Researcher: The target is a probable molybdenum cofactor guanylyltransferase from Heyndrickxia. Its sequence is: MDTIILAGGKSSRMGQNKALLPLGNERVIDRLINEFSPITRRMFLVSNHPSEYQSININILTDEPEFKGQGPLAGMEIGLKNATSQECLIIACDMPFASKQVGKWLIDELTNGNFDAVIPVSEGRIHPLFGAYHKKIQPIIRTCLLDQKRRMTDLIDQLNVKLVEQNDAPEYLQNIWGTCFWNMNTMDDYQKALKHLGGHNDF

The starting design is a 78-residue minibinder: MKKFTLEEFNEVYTKVSKKLAKEKGKEYLLAFGFANDDEFEEFLEELAEDEGTDLFTEESLEEYLENYADKAIERYNQ

Modelled complex:
């Protein structure tokens, strides 16, 4: 399986690049790379600011020029275009506690089924930017972008999606499900993430 | 009536999403398949434009979201 980390996007509600925020002894992006490398054949980082990631020893991709600034579908398109495996894990940087064990299970569900994507559900919300996607969907994403349809729902409506919930997962994954999909979007969230590393349960 | 913050709107959305998925099926979770908060914020802006106001009650937002989800699923099944 390949892993595609999406580090692109607009300046967030945090006022800084959340991928580069320190979280313990490493940055958020370093944490994700280290977590997923053991299960990954090829890893790609998608960013339109590659100079911010010069210290990282993985392949860095940028959105195609005609799709720059068109959100996560642009990053998924270039990532899947360059993927060397049929099954790909797509991960955004707003889930700093994403688990390789959950990621591996999502890929297994994609591999063992006849789906275009396996997308997790947590707290009544789908998390399409921590999901397993088949490389074959890349042309569908490209057509969406050429038609100026840039929303995740525009893609999902054309896919055979398997939704998986906490109770669908093996028991050993159920205890980490909520933490795995917890989103860091604000500086208050960042403070909660720091407390979580200190052994405090702030989620 | 008030102007909902993104966080307050997300709480209403989550409540409606759970209700519809339980009552009408998991495919309703896909009706609001937003990739991130940026897409979710854009949706909230469009809702306000469509309604001609950014002031709502929780009940009026719930009704809007339920009708939106029904229409989205109806189109998907065509």
């Amino acid at each position: 399986m390949d892993t595609i980390i999406l580090a692109g996007g607009k300046s967030s509600r945090m006022g800084q690049n959340k991928a580069l925020l320190p979280l313990g002894n490493e940055r958020v992006i370093d944490r994700l790379i280290n977590e997923f490398s053991p299960i990954t054949r090829r890893m790609f980082l998608v960013s339109n600011h590659p100079s911010e990631y010069q210290s990282i020893n993985i392949n860095i991709l940028t959105d195609e020029p005609e799709f720059k600034g068109q959100g996560p579908l642009a990053g998924m398109e270039i990532g899947l275009k360059n993927a060397t495996s049929q099954e790909c894990l797509i991960i955004a940087c707003d889930m700093p506690f994403a688990s390789k064990q959950v990621g591996k299970w999502l890929i297994d569900e994609l591999t063992n089924g006849n789906f275009d994507a396996v997308i997790p559900v947590s707290e009544g919300r789908i998390h399409p930017l921590f999901g397993a996607y088949h490389k074959k969907i890349q042309p569908i994403i490209r057509t969406c972008l050429l038609d100026q349809k840039r929303r995740m729902t525009d893609l999902i409506d054309q896919l055979n999606v398997k939704l998986v919930e906490q109770n669908d997962a093996p028991e050993y994954l159920q205890n980490i499900w909520g933490t795995c999909f917890w989103n860091m979007n604000t500086m208050d969230d960042y403070q909660k993430a720091l407390k979580h590393l200190g052994g405090h349960n702030d989620f | 009536m008030k102007k909902f913050t993104l966080e307050e709107f997300n709480e209403v959305y989550t409540k409606v999403s759970k209700k519809l998925a339980k009552e009408k099926g998991k495919e309703y979770l896909l009706a609001f398949g937003f990739a991130n908060d940026d897409e979710f914020e854009e949706f909230l802006e469009e809702l306000a434009e469509d309604e001609g106001t950014d002031l709502f009650t929780e009940e009026s937002l719930e009704e809007y979201l339920e009708n939106y989800a029904d229409k989205a699923i109806e189109r998907y099944n065509q």

Where does it sit?

Modeller: It lies across several target loops and the neighbouring helices and strands, a surface that mixes charged and hydrophobic side chains. Every structure and outcome here is computed, and none comes from measurement.

Researcher: What happens with Leu30→Phe, in the binder's second helix?

Modeller: The variant is predicted to bind much more weakly than the start, which remains the current lead. Leu30 rests against the target's Leu163, whereas with phenylalanine the binder cannot be placed reliably. The ring may be hard to accommodate in this design, but that is a guess.

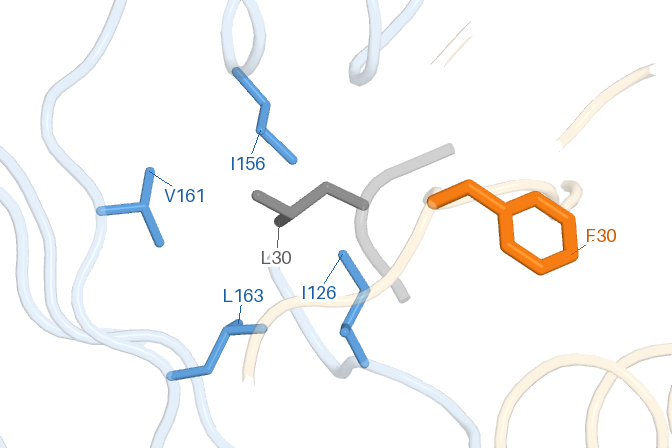
Leu30→Phe is overlaid on the starting pose, with the old side chain gray, the new one orange, and target residues Ile126, Ile156, Val161 and Leu163 blue. Only one of the repeated predictions is pictured each time, with dashes for its possible hydrogen bonds; some don't hold up in repeat predictions, and the text doesn't count them.

Researcher: And Tyr76→Arg, in the fourth helix?

Modeller: It is predicted to bind much more tightly and becomes the current lead. Tyrosine only grazes the target's Asp157 and Leu159. Arginine forms a salt bridge with Asp157 and hydrogen bonds to the target backbone at Ile156 and Leu159. Its long, positive side chain seems to suit this group of oxygen atoms.

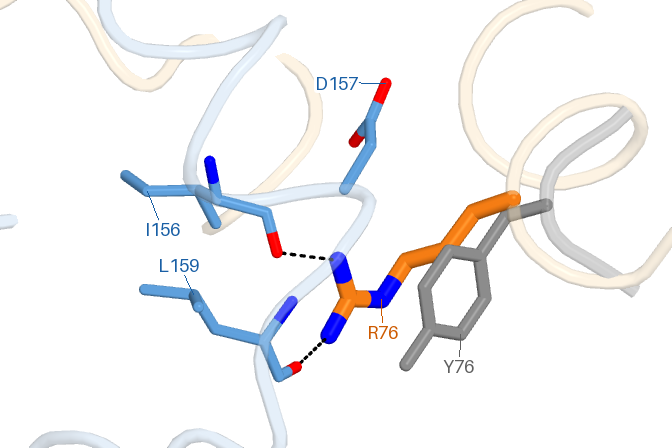
Tyr76→Arg is shown with target residues Ile156, Asp157 and Leu159.

Researcher: What about Asn36→Arg, in the loop before the third helix?

Modeller: Predicted binding is much weaker than for the current lead. Asparagine brushes the target's Pro72, while arginine finds no lasting partner. The binder gains a hydrogen bond elsewhere, but its Glu39 and Glu42 lose contacts with target Arg151. Added bulk may disturb the loop and the helix after it.

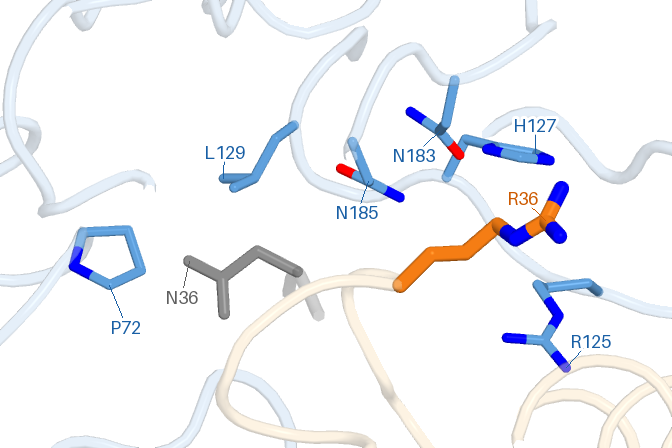
Asn36→Arg appears among target residues including Pro72, Leu129 and Asn185.

Researcher: How does Glu39→Leu fare, in the third helix?

Modeller: This variant is predicted to bind much more weakly. Glutamate lies against the target's Arg151 and hydrogen bonds to the backbone of Met152. Leucine cannot make that bond and touches target Pro72 instead, while the binder's Glu42 loses its salt bridge to Arg151. Hydrophobic contact appears to be a poor replacement for that polar arrangement.

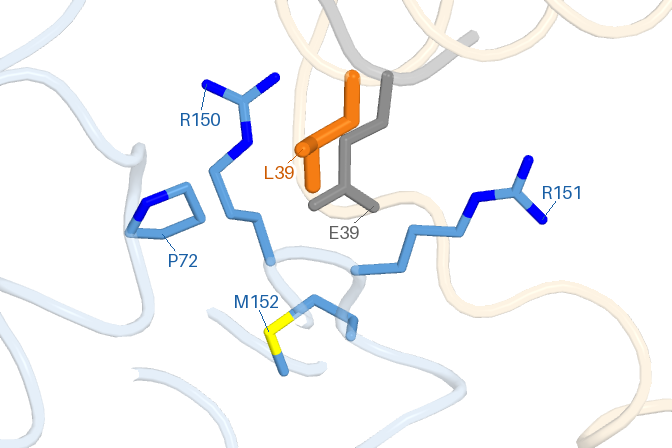
Glu39→Leu is drawn with target residues Pro72, Arg150, Arg151 and Met152.

Researcher: Back in the loop, what does Asn36→Met do?

Modeller: It is also predicted to bind much more weakly. Methionine reaches the target's Leu129 and several other contacts appear, though the binder's Asn10 loses its hydrogen bond to target Arg125. The contacts do not readily explain so large a drop. Since both longer replacements fare badly, compact asparagine may support the loop's shape.

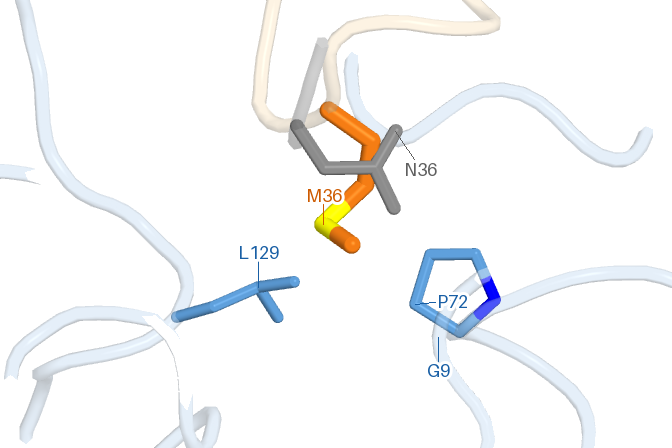
Asn36→Met is shown beside target residues Gly9, Pro72 and Leu129.

Researcher: And Lys24→His, in the first helix?

Modeller: The prediction is much weaker binding. Neither side chain keeps contact with the target, yet the binder's Asn10, Lys18 and Glu42 lose polar links to target Arg125, Glu123 and Arg151, respectively. The effect looks indirect, and its cause is unclear.

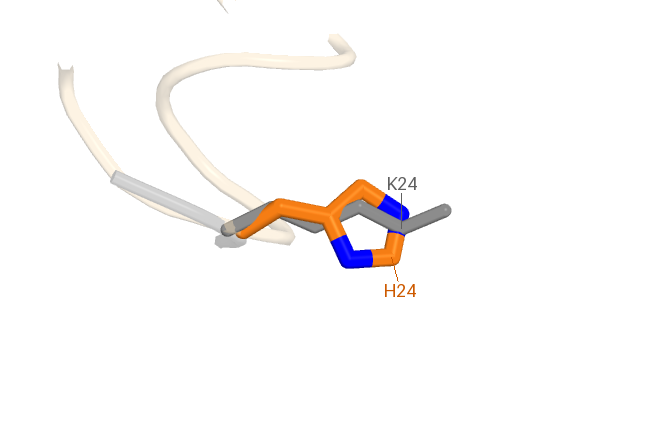
Lys24→His is shown with no target residue near enough to draw.

Researcher: What comes of Glu46→Gln, in the third helix?

Modeller: It is predicted to bind about as tightly, so the current lead stays. Neutral glutamine gives up the salt bridge to the target's Arg151. That bridge seems dispensable, perhaps because the binder's Glu39 and Glu42 already engage the same arginine.

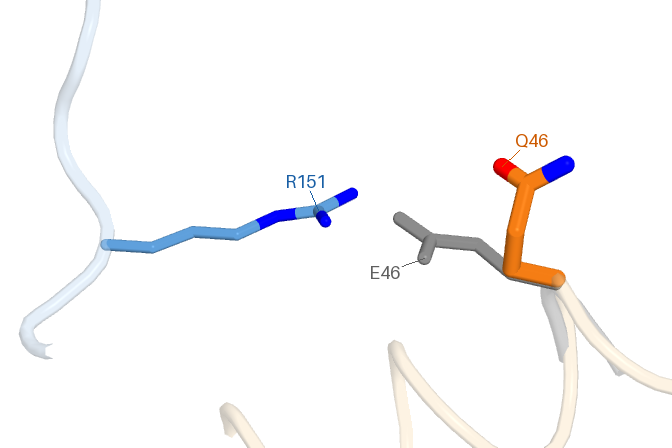
Glu46→Gln appears with target residue Arg151.

Researcher: And the same exchange earlier in that helix, Glu39→Gln?

Modeller: That variant is predicted to bind more weakly. Glutamine hydrogen bonds to the target backbone at Arg150 instead of Met152 and no longer lies against Arg151, which also loses its salt bridge with the binder's Glu42. As the size hardly changes, this result and the leucine one suggest that the carboxylate itself matters.

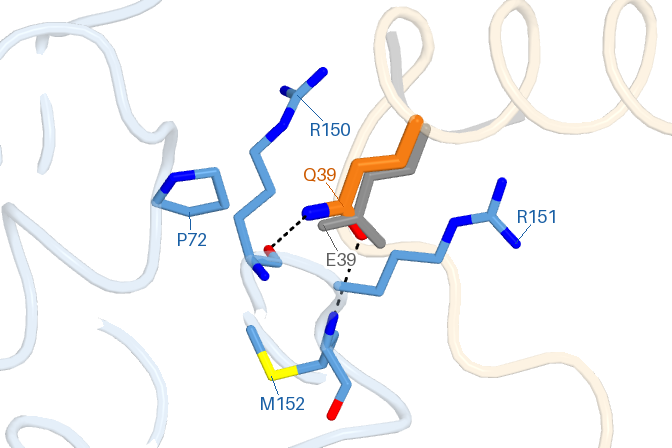
Glu39→Gln is drawn with target residues Pro72, Arg150, Arg151 and Met152.

Researcher: What about Tyr13→Ile, in the first helix?

Modeller: It is predicted to bind more tightly, and Ile13 joins Arg76 in the current lead. Both side chains lean on the target's Arg125, but now the binder's Thr14 also touches that arginine and hydrogen bonds to it. Removing the ring may let the helix settle closer. Elsewhere, binder Asp37 loses its hydrogen bond to target Asn185.

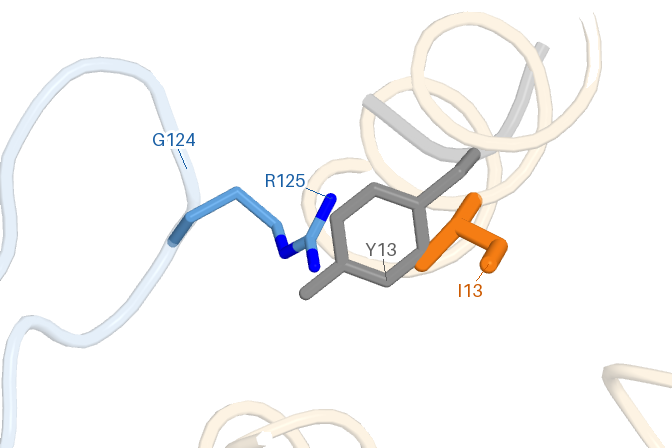
Tyr13→Ile is shown with target residues Gly124 and Arg125.

Researcher: How does Phe40→Val do, in the third helix?

Modeller: This variant is predicted to bind more tightly too, and becomes the current lead. Phenylalanine presses against the target's Arg125, which valine only skims. The binder's Asp37 regains its bond to target Asn185, and binder Glu41 replaces it as a salt-bridge partner of target Arg13. Less bulk near Arg125 may allow better seating.

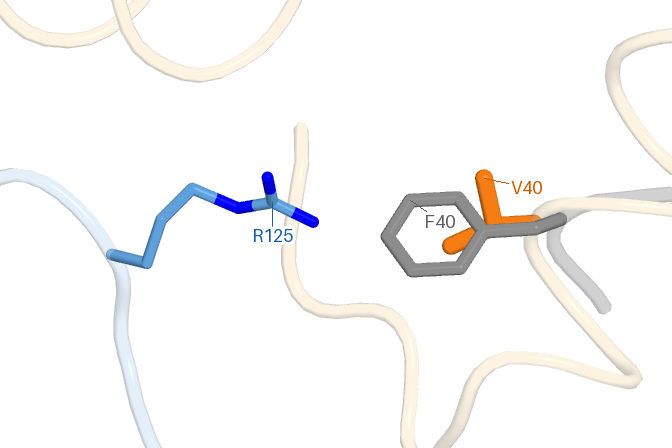
Phe40→Val appears beside target residue Arg125.

Researcher: What does Leu30→Phe do in this background?

Modeller: Predicted binding is essentially unchanged, and leucine stays. Either side chain nestles against the target's hydrophobic Ile156, Val161 and Leu163. The ring can therefore fit, so its earlier penalty apparently depends on the rest of the binder.

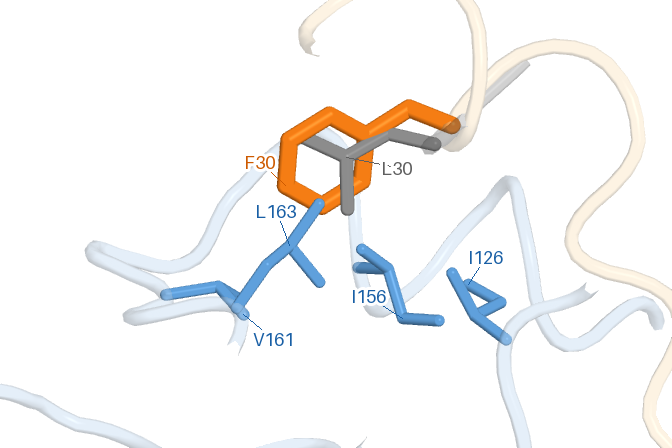
Leu30→Phe is drawn with target residues Ile126, Ile156, Val161 and Leu163.

Researcher: And Phe43→Leu, in the third helix?

Modeller: The variant is predicted to bind about as tightly and is not kept. Phenylalanine has only glancing contact with the target's Arg151 and leucine has none that persists, so there seems little to lose.

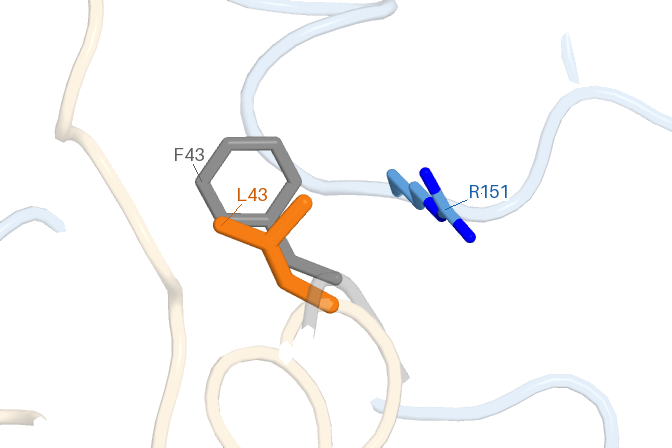
Phe43→Leu is shown with target residue Arg151.

Researcher: What about Glu46→Ser, a turn further along?

Modeller: Again predicted binding holds level, and the current lead stands. Serine drops the salt bridge to the target's Arg151 just as glutamine does, supporting the view that this pairing adds little.

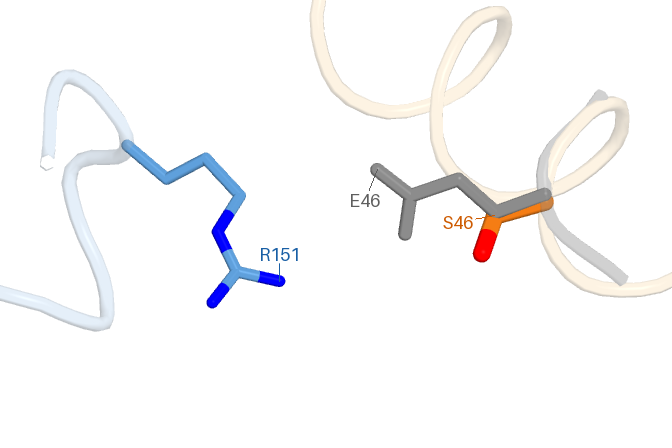
Glu46→Ser appears with target residue Arg151.

Researcher: What follows from Leu6→Pro, early in the first helix?

Modeller: It is predicted to bind about equally well and is not carried forward. Proline keeps little of leucine's contact with the target's Arg13, but the binder's Glu7 and Asp37 gain salt bridges to that arginine, which may compensate. Proline is also generally easier to accommodate in a helix's first turn than in its middle.

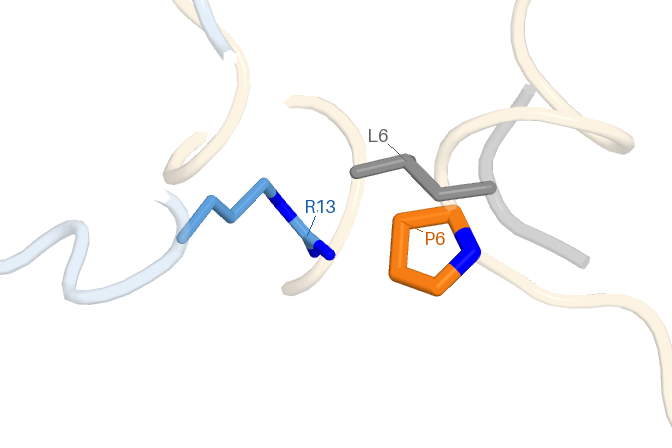
Leu6→Pro is drawn beside target residue Arg13.

Researcher: What if Arg76→Tyr restores the starting residue in the fourth helix?

Modeller: Predicted binding is about the same, so arginine stays. In the current lead, it hydrogen bonds to the target backbone at Ile156 and Leu159 but lacks its earlier salt bridge to Asp157. Tyrosine now rests on Asp157 and bonds to the Leu159 backbone. Arginine's advantage thus appears to depend on the surrounding design.

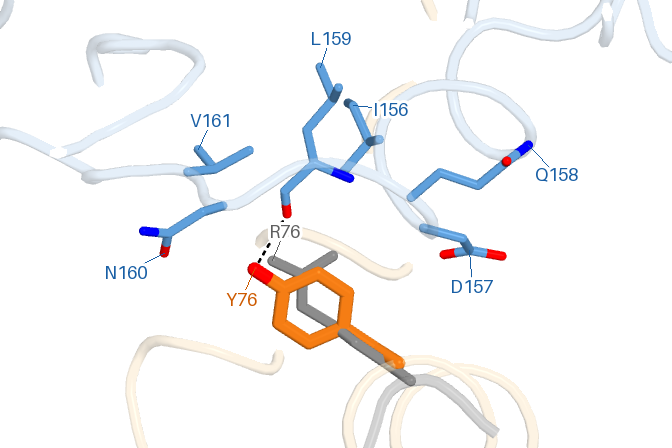
Arg76→Tyr is shown with target residues Ile156 through Val161.

Researcher: And Ala35→Ile, in the loop before the third helix?

Modeller: That substitution gives a variant predicted to bind much more weakly. Alanine tucks against the target's Pro72, Leu129 and Met152. Isoleucine keeps these and adds Pro128, but the binder's Lys18, Leu30 and Asp37 lose interactions with target Glu123, Ile156 and Asn185, respectively. The branched side chain probably overfills a small hollow and shifts the binder.

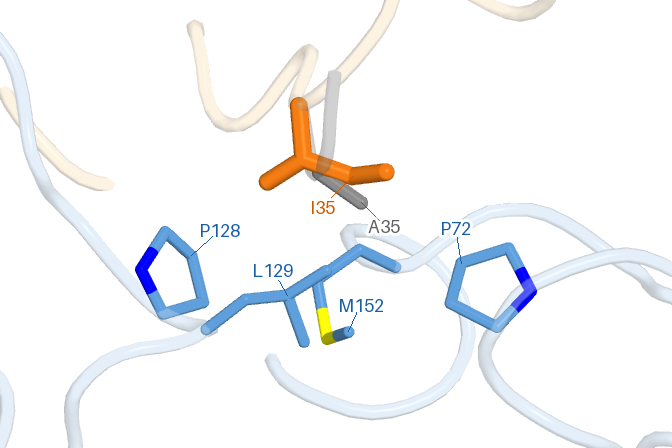
Ala35→Ile appears among target residues Pro72, Pro128, Leu129 and Met152.

Researcher: How does Asp37→Ser fare, at the start of the third helix?

Modeller: It is predicted to bind about as tightly, leaving the current lead in place. Both side chains hydrogen bond to the target's Asn185, so a small polar group seems sufficient without the charge.

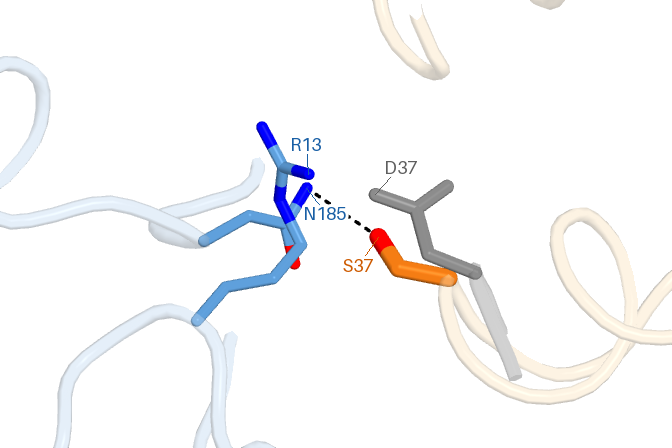
Asp37→Ser is drawn with target residues Arg13 and Asn185.

Researcher: Which design is best overall?

Modeller: The one carrying Tyr13→Ile, Phe40→Val and Tyr76→Arg, which is predicted to bind much more tightly than the start, with a confidently modelled interface. Its sequence is: MKKFTLEEFNEVITKVSKKLAKEKGKEYLLAFGFANDDEVEEFLEELAEDEGTDLFTEESLEEYLENYADKAIERRNQ

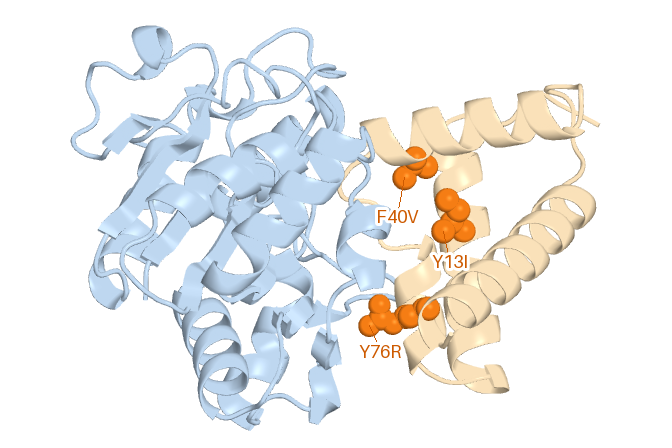
The final complex shows the target in pale blue, the binder in pale orange, and the side chains that differ from the start as orange spheres.

Researcher: What does this target want from a binder?

Modeller: The predictions favor glutamate at binder position 39, against target Arg151 and the Met152 backbone, and a small alanine at 35. Position 30 meets a hydrophobic patch, where leucine is safer than phenylalanine. Beside target Arg125, isoleucine at 13 and valine at 40 do better than the original aromatic rings. At 76, arginine donates hydrogen bonds to the target backbone, though tyrosine matches it in the final background.

The binder's Leu29 adds hydrophobic contact, its Lys18 and Lys26 pair with target carboxylates, and its Asp38, Glu41 and Glu42 pair with target arginines. None of these is substituted directly, although predicted binding weakens wherever Glu42 loses its bridge to Arg151. Positions 6, 37, 43 and 46 tolerate the replacements tried. The predictions favor avoiding extra bulk at loop positions 35 and 36, loss of the carboxylate at 39, and histidine at 24, even though that position makes no lasting contact with the target.